Target, a carrier domain-containing protein from Actinomycetes: MSELARDRAAEALAEILRLPLEEVGSGVSPLDLPGFDSIAAVELLERLETELDVEVPPELIVPEAFESLDTLAELFARPLQEVEA

Starting design, a minibinder of 77 residues: SEEELREFRELSREVEELLRKLAKKFGVKATEEQLEEVMEELEEIVAAYVVGEIDEWELIKEMYVGFKKLVRLAKQN

Predicted structure:
Amino acid sequence: MSELARDRAAEALAEILRLPLEEVGSGVSPLDLPGFDSIAAVELLERLETELDVEVPPELIVPEAFESLDTLAELFARPLQEVEA
Amino acid sequence: SEEELREFRELSREVEELLRKLAKKFGVKATEEQLEEVMEELEEIVAAYVVGEIDEWELIKEMYVGFKKLVRLAKQN
Repeated sequence: MSELARDRAAEALAEILRLPLEEVGSGVSPLDLPGFDSIAAVELLERLETELDVEVPPELIVPEAFESLDTLAELFARPLQEVEA
Repeated sequence: SEEELREFRELSREVEELLRKLAKKFGVKATEEQLEEVMEELEEIVAAYVVGEIDEWELIKEMYVGFKKLVRLAKQN
């Protein structure tokens, strides 16, 4: 499940940013990819929610969630539970 | 400032384009009035971001929430 979410996130980022999939999957933080901005982030979230049939609580939309494809995938892999107050 | 006004207008246009793009992509049949209602709220958020009152991540959250509101409004048509 989390590997599927990771693959979907990489594919979506490549399409949104118009970057090669290998660059997106190179280990570079999504935050550091060329063209990543607020608009791209929202488009990514909405696309992945639709593709993976998951709704992300807005309070979990924080920079830490976008630091890597792994953290981004965790956001969508299954319903996330709040782990802190 | 003139720089802030230019940024506000440009970002507001981009937010509206994003909402229209997403609505079209996902078949959301929102009216122009519904889009305007959501944009009026988001423009206040964009202004706050441009002047430094909120950060980029709060802007992202609000745009995300705004699109979900647009979807909810459109379902009532």

The site centered on the target helix running from Ser38 to Glu51, which presented nonpolar Ile39, Ala41, Val42 and Leu45 alongside charged Glu43, Glu46, Arg47 and Glu49. Beside it lay a largely hydrophobic patch formed by the target's Leu31, Pro58, Ile61, Val62, Pro63 and Phe66. The binder's first helix ran along the central target helix, while its third helix reached across both surfaces. All structures and outcomes described here were computed, and none rests on a binding measurement.

Trial 1 made two changes to the starting design, K25R and Y64A. Lys25, in the binder's first helix, lay against the like-charged target Arg47. Tyr64, in the third helix, packed against target Leu45, Glu46, Glu49, Pro58 and Ile61, and hydrogen-bonded to Glu49 and the backbone of Val56. The predicted effect on binding was favorable, and the pair was carried forward as the running best. Arg25 remained near target Arg47 but also formed a salt bridge with Glu51, whereas Ala64 only grazed the target. The new ion pair may have helped, or removing the bulky ring may have let the helices settle together, but the two effects were not separated.

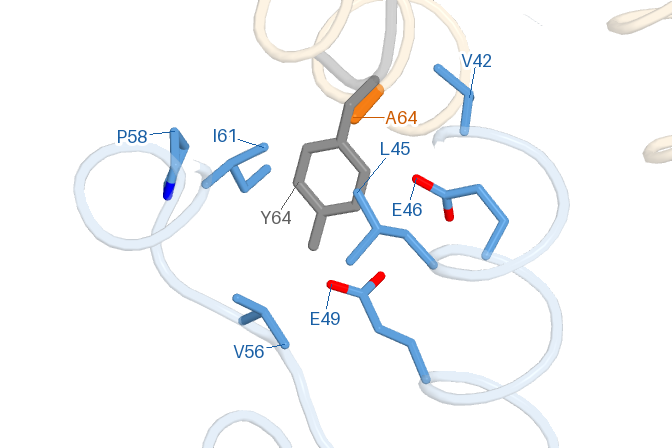
Y64A, with the old side chain in gray, the new one in orange and target residues, including Leu45, Glu46, Glu49 and Ile61, in blue. Each close-up shows one of several predicted models, with close polar atoms joined by dashes; the description keeps to bonds found in a majority of the models.

Trial 2 combined L59T and K61Y in the third helix. Binder Leu59 only brushed target Ser38, and binder Lys61 rested on target Ile61. For the binder carrying both changes, predicted association was strongly disfavored relative to the running best. No reliable bound arrangement emerged, so there were no new contacts to inspect. Threonine is a poorer helix former than leucine, and tyrosine is less adaptable than lysine, so either could have been responsible.

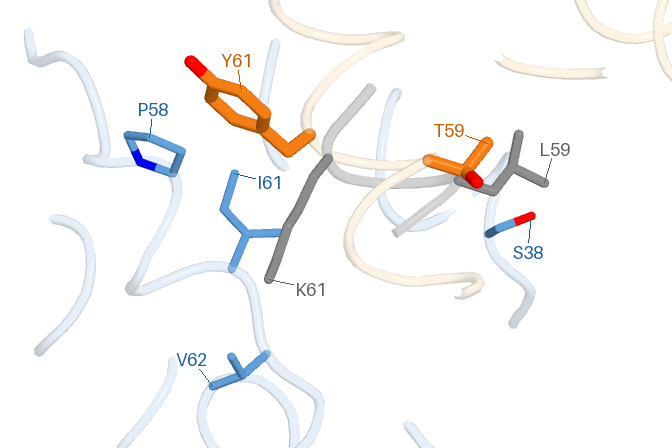
K61Y and L59T, with target Ser38, Pro58, Ile61 and Val62.

Trial 3 paired L18V with E56L. Leu18, in the binder's first helix, packed against target Ile39, Val42 and Glu43. Glu56, in the third, lay against target Ser38 and hydrogen-bonded to its backbone. Predicted binding went down sharply, and again the binder could not be placed with confidence. A leucine side chain cannot accept the hydrogen bond that glutamate did, and valine has less reach than leucine, but this trial could not apportion the loss.

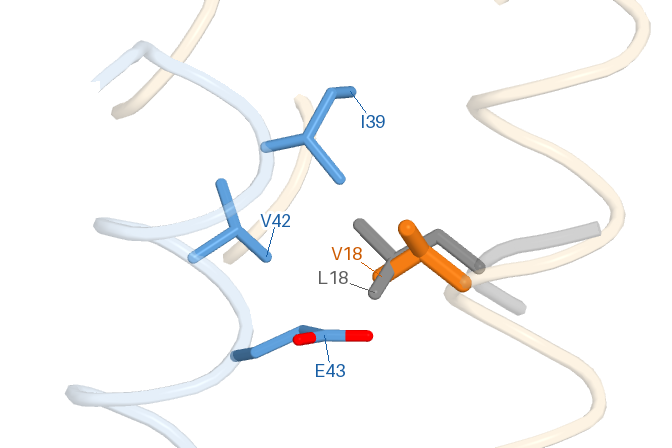
L18V, with target Ile39, Val42 and Glu43.

Trial 4 returned to binder Lys61, which rested on target Ile61, with the single change K61R. In a word, the prediction was better, and Arg61 joined the running best. The arginine packed against both Pro58 and Ile61 of the target and hydrogen-bonded to the Ile61 backbone. It probably suited this loop because its long stem could lie on nonpolar side chains while its guanidinium group reached an exposed carbonyl.

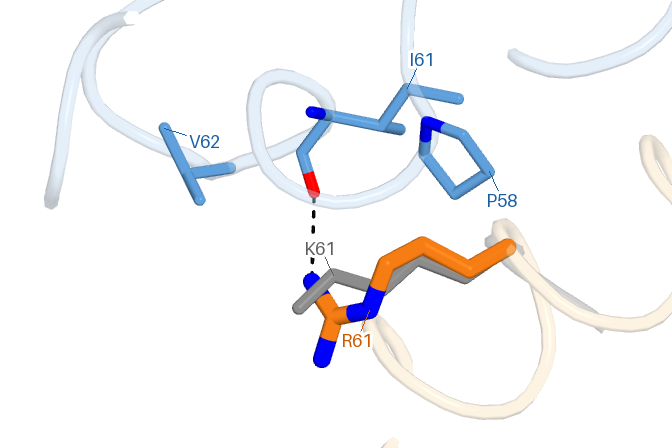
K61R, with target Pro58, Ile61 and Val62.

Trial 5 tested E43K at the binder's own Glu43, a residue in the second helix with no lasting contact with the target. When the change was introduced into the running best, predicted binding held steady, and it was not retained. Lys43 likewise stayed clear of the target. Added positive charge might seem attractive against so acidic a protein, but this position was apparently too remote to matter.

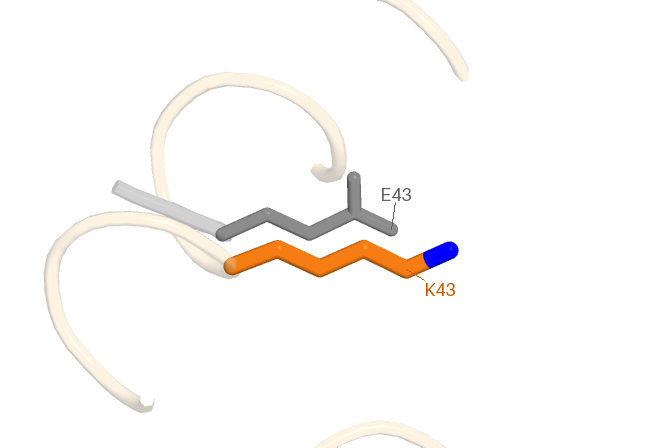
E43K in the binder, with no target residue near enough to be drawn.

Trial 6 made the change I60L in the third helix, where binder Ile60 sat against target Ser38, Ala41 and Val42. The computed effect on binding was strongly unfavorable. Leu60 kept those partners and also reached target Ile61, but binder Trp57 lost its own contact with Ile61, and binder Glu14 parted from target Ile39. Leucine and isoleucine have the same volume and branch at different carbons, so the likely problem was shape, with leucine intruding on space that its neighbor had used.

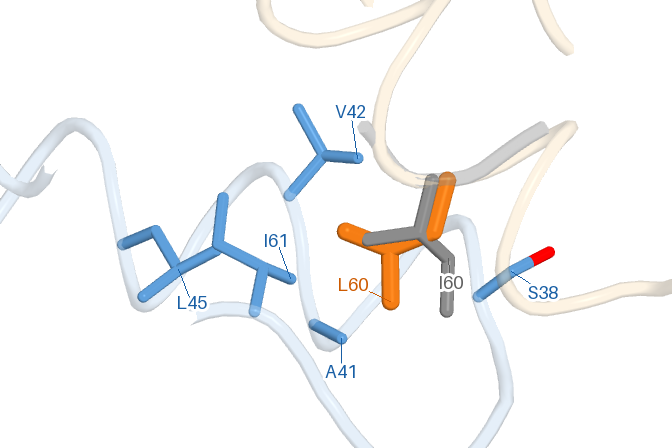
I60L, with target Ser38, Ala41, Val42, Leu45 and Ile61.

Trial 7 introduced K68T farther along the third helix. Binder Lys68 formed salt bridges with target Glu46 and Glu49 and lay against Glu55. For this variant, modelled association was heavily disfavored relative to the running best. Thr68 made no persistent contact, and the salt bridge from binder Arg25 to target Glu51 also disappeared. A short, neutral side chain presumably could neither reach the cluster of carboxylates nor offset its charge.

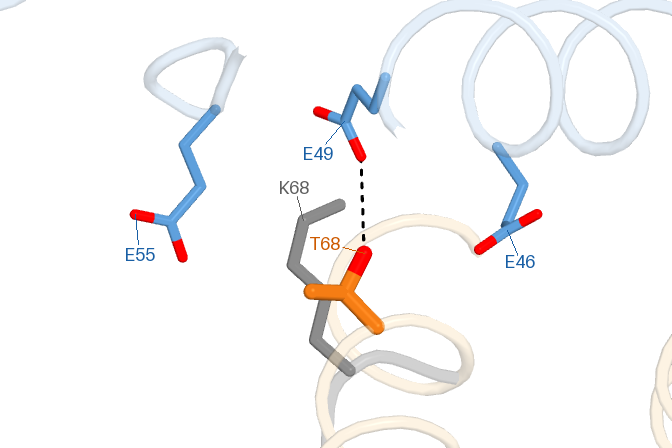
K68T, with target Glu46, Glu49 and Glu55.

Trial 8 combined R25Y and M63Q. Binder Arg25 lay against target Arg47 and paired with Glu51, while Met63, in the third helix, covered target Ser38, Ile39 and Val42. Predicted binding fell steeply. Tyr25 had no stable partner, Gln63 touched only Val42, and binder Glu14 lost target Ile39. Placing a polar amide on a largely nonpolar surface was a plausible cause, although the tyrosine could also have contributed.

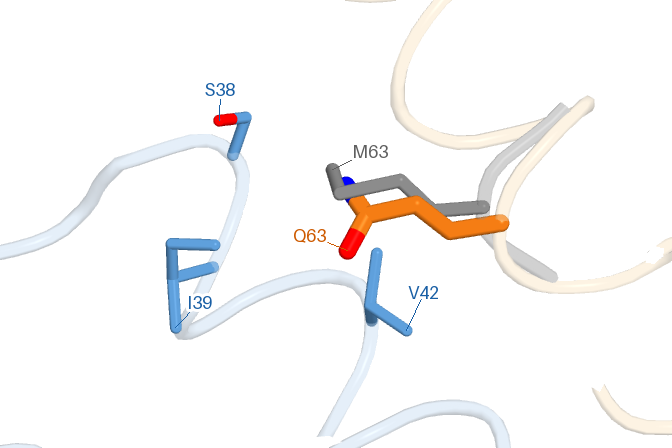
M63Q, with target Ser38, Ile39 and Val42.

Trial 9 examined A64S, where binder Ala64 made only glancing contact with target Val42, Leu45, Glu46 and Ile61. The prediction was best summed up as neutral, and alanine stayed. Ser64 formed a hydrogen bond with target Glu46. That bond may have done no more than repay the cost of taking the hydroxyl out of water, leaving the two small residues about equally suitable.

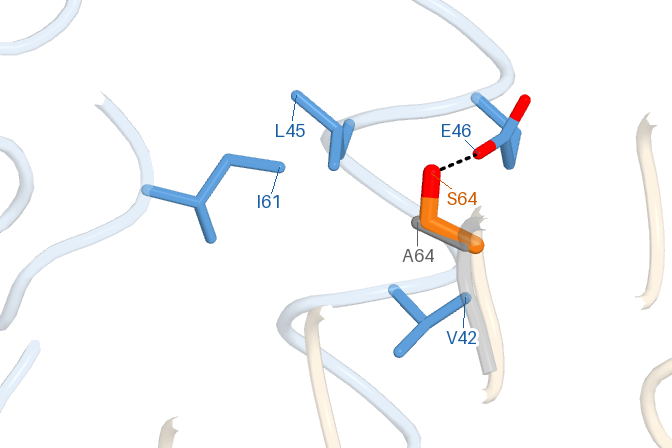
A64S, with target Val42, Leu45, Glu46 and Ile61.

Trial 10 applied L18V alone, shortening the binder residue that packed against target Ile39, Val42 and Glu43. With this change in the running best, predicted binding declined markedly. Val18 still touched Ile39 and Glu43 but no longer reached Val42, which probably left a gap in the hydrophobic center of the interface. The change may therefore have accounted for much of the loss in trial 3, and the effect of E56L itself remained unknown.

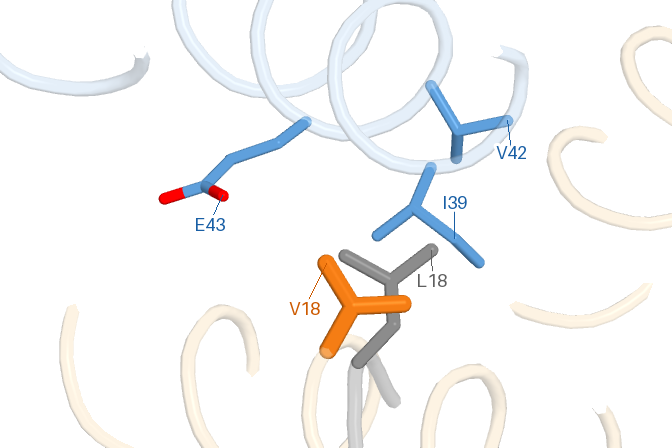
L18V as a single change, with target Ile39, Val42 and Glu43.

Trial 11 tested R61I. Binder Arg61 lay on target Pro58 and Ile61 and hydrogen-bonded to the backbone of the latter. The predicted effect on binding was highly unfavorable. The binder shifted, bringing its new isoleucine against target Phe36, Ile61, Val62, Pro63 and Phe66. Other contacts formed as well, but the backbone hydrogen bond was gone, binder Leu18 left target Val42 and Glu43, and binder Glu14 left Ile39. The new hydrophobic packing seemed to come at the expense of the first helix's fit.

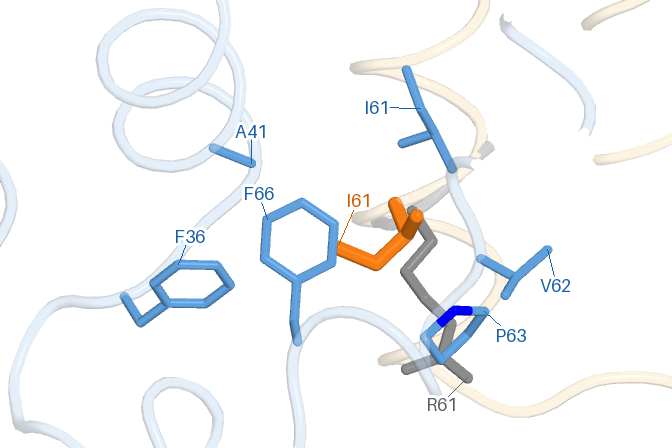
R61I, with the old binder laid onto the new pose and target Phe36, Ile61, Val62, Pro63 and Phe66 drawn.

Trial 12 made the changes W57I and V65M, both in the third helix. Binder Trp57 spread across target Leu31, Ile61, Val62, Pro63 and Phe66, while Val65 scarcely met target Pro58. Predicted association was disfavored relative to the running best. Ile57 kept Val62, Pro63 and Phe66 but lost Leu31 and Ile61, and Met65 still only skimmed Pro58. Binder Arg61 gained a hydrogen bond to the Pro58 backbone. Reduced coverage of the hydrophobic patch was a likely explanation, though V65M could not be excluded.

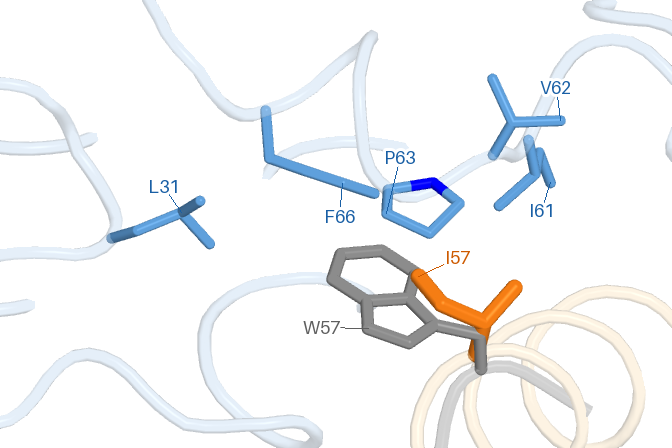
W57I, with target Leu31, Ile61, Val62, Pro63 and Phe66.

Trial 13 paired W57F with M63I, changing both the binder tryptophan on that patch and the methionine over target Ser38, Ile39 and Val42. Computed binding went down. Phe57, like isoleucine before it, missed target Leu31 and Ile61, and Ile63 touched only Val42. Binder Ile60 picked up target Ile61, while Lys68 lost its packing on target Glu55. Both replacements were hydrophobic but had less reach than the originals, and either could have weakened the fit.

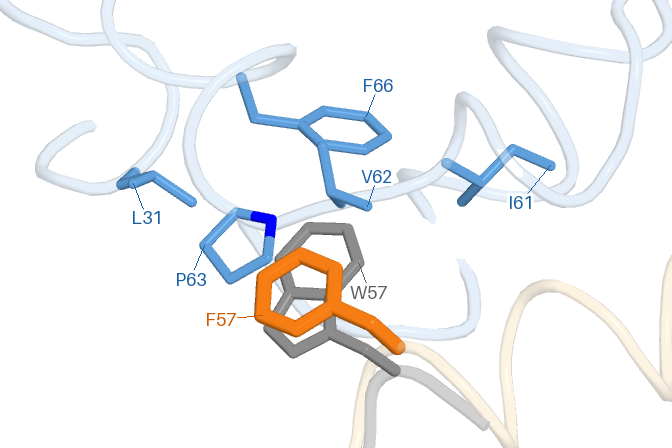
W57F, with target Leu31, Ile61, Val62, Pro63 and Phe66.

Trial 14 made the single change R25Q, replacing the binder arginine that lay beside target Arg47 and paired with Glu51. The predicted result was essentially neutral, and Arg25 was kept. Gln25 only brushed target Glu43 and Arg47. Losing the salt bridge may have been balanced by relief from like-charge repulsion. This hinted that the salt bridge alone explained neither the gain in trial 1 nor the loss in trial 8.

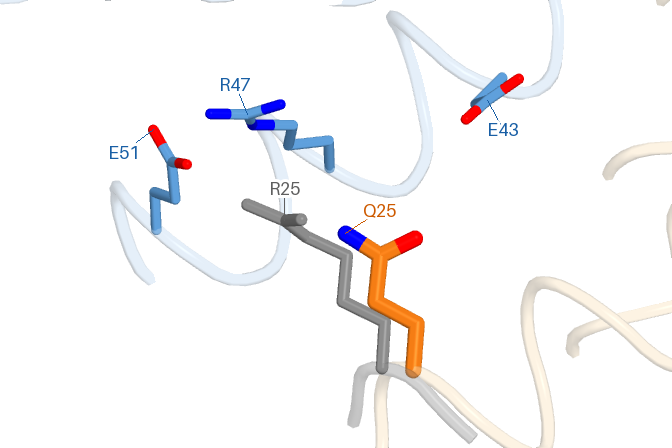
R25Q, with target Glu43, Arg47 and Glu51.

Trial 15 introduced L22R in the first helix, where binder Leu22 packed against target Glu43 and Glu46. Once the change was made, predicted binding declined steeply. Arg22 touched only Glu46 and formed no salt bridge. Binder Lys68 gained a hydrogen bond to the backbone of target Val56, but along the first helix Leu18 lost target Ile39, Lys21 lost its packing on Glu43, and Arg25 lost its packing on Arg47. Despite its acidic surroundings, the position appeared to need a compact nonpolar residue to keep the helix seated.

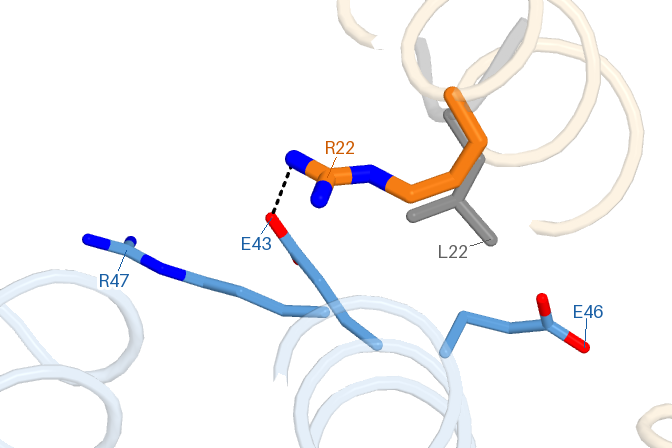
L22R, with target Glu43, Glu46 and Arg47.

Trial 16 tested L18Y at the binder leucine resting on target Ile39, Val42 and Glu43. The modelled effect on binding was strongly unfavorable. Tyr18 retained those contacts and added hydrogen bonds to the backbone of Val42 and Glu43. However, binder Lys21 and Leu22 no longer packed on target Glu43, and binder Met63 lost target Ser38. The ring probably propped the surfaces apart. Together with L18V, this suggested a space closely matched to leucine.

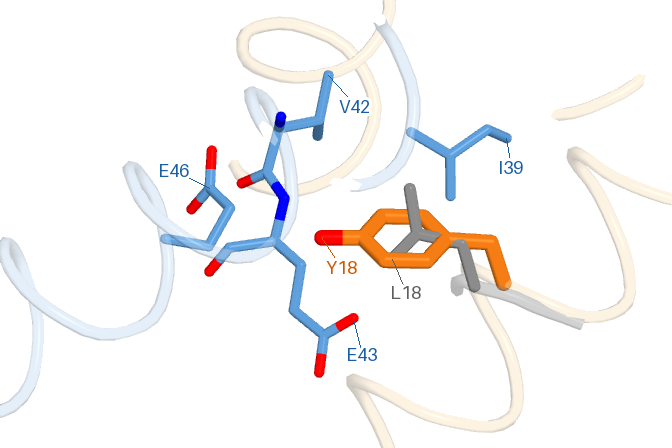
L18Y, with target Ile39, Val42, Glu43 and Glu46.

Trial 17 combined L59E and I60L. Binder Leu59 lightly touched target Ser38, and Ile60 packed against Ser38, Ala41 and Val42. Predicted association was greatly disfavored relative to the running best. Glu59 hydrogen-bonded to target Ser38, while Leu60 left that residue and reached Ile61 and Phe66. Binder Phe67 gained target Val42, but Glu56 lost its bond to the Ser38 backbone, Leu22 lost Glu43, and Trp57 again lost Ile61. Since I60L had been costly alone, it probably contributed here, and L59E did not rescue it.

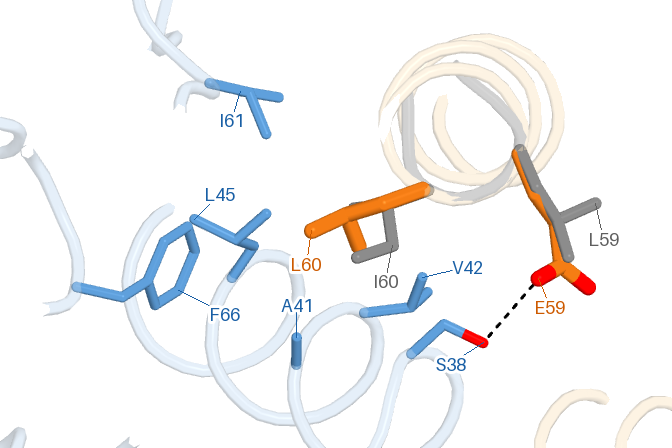
I60L and L59E, with target Ser38, Ala41, Val42, Ile61 and Phe66.

Trial 18 made the change F26N in the first helix, where binder Phe26 lay against target Glu46, Arg47 and Thr50. Predicted binding went up, and the change was carried forward. Asn26 hydrogen-bonded to target Glu46 and Thr50, while binder Lys68 gave up its salt bridge with Glu46. A small amide probably matched this polar surface better than a phenyl ring, which had covered polar groups without offering them a bonding partner.

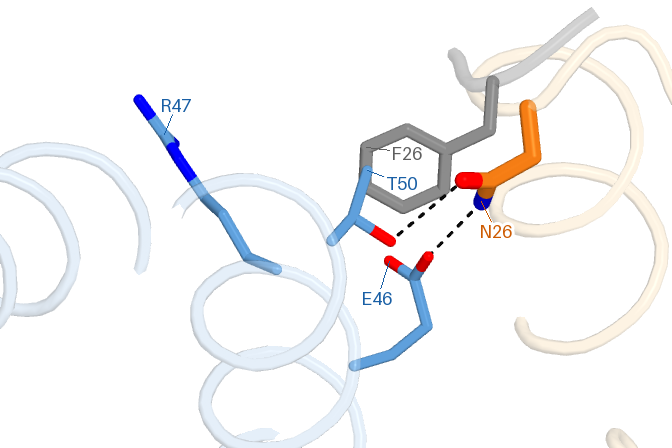
F26N, with target Glu46, Arg47 and Thr50.

The best design overall carried K25R, F26N, K61R and Y64A. It was predicted to bind far better than the starting design, and its interface was modelled with confidence.

Final design: SEEELREFRELSREVEELLRKLAKRNGVKATEEQLEEVMEELEEIVAAYVVGEIDEWELIREMAVGFKKLVRLAKQN

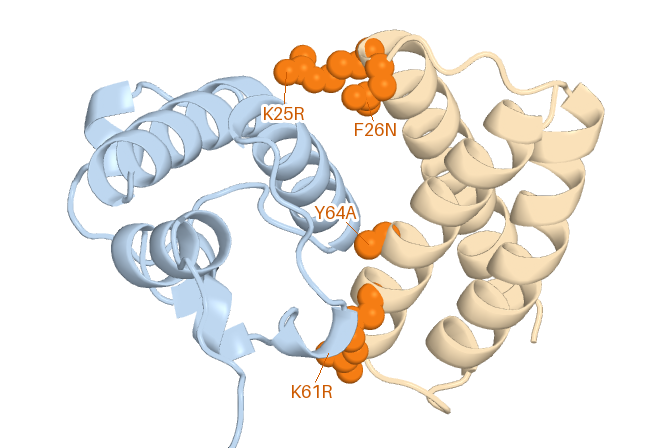
The whole final complex, with the target in pale blue, the binder in pale orange and the side chains that differ from the start as orange spheres.

For this target, the predictions favor a closely fitted hydrophobic center. On the binder, that means leucine at 18 against target Ile39 and Val42, leucine at 22 against Glu43 and Glu46, and isoleucine at 60 against Ser38 and Ala41. Binder Trp57 on the hydrophobic patch, Met63 over Ser38 to Val42, and Glu56 at the Ser38 backbone also appear worth keeping, though each was replaced only alongside another change.

Around that center, the predictions favor polar side chains with partners within reach: binder Asn26 for target Glu46 and Thr50, Arg61 for the Ile61 backbone, and Lys68 for the acidic cluster, where it finally paired with Glu49 and Glu55 and hydrogen-bonded to the Val56 backbone. Binder position 64 accepts a small alanine or serine, and position 25 either arginine or glutamine. The predictions argue against shrinking or enlarging Leu18, altering the branching of Ile60, putting arginine at 22, and trading Arg61 or Lys68 for a short uncharged residue. They give little reward to a new contact that displaces the packing around it.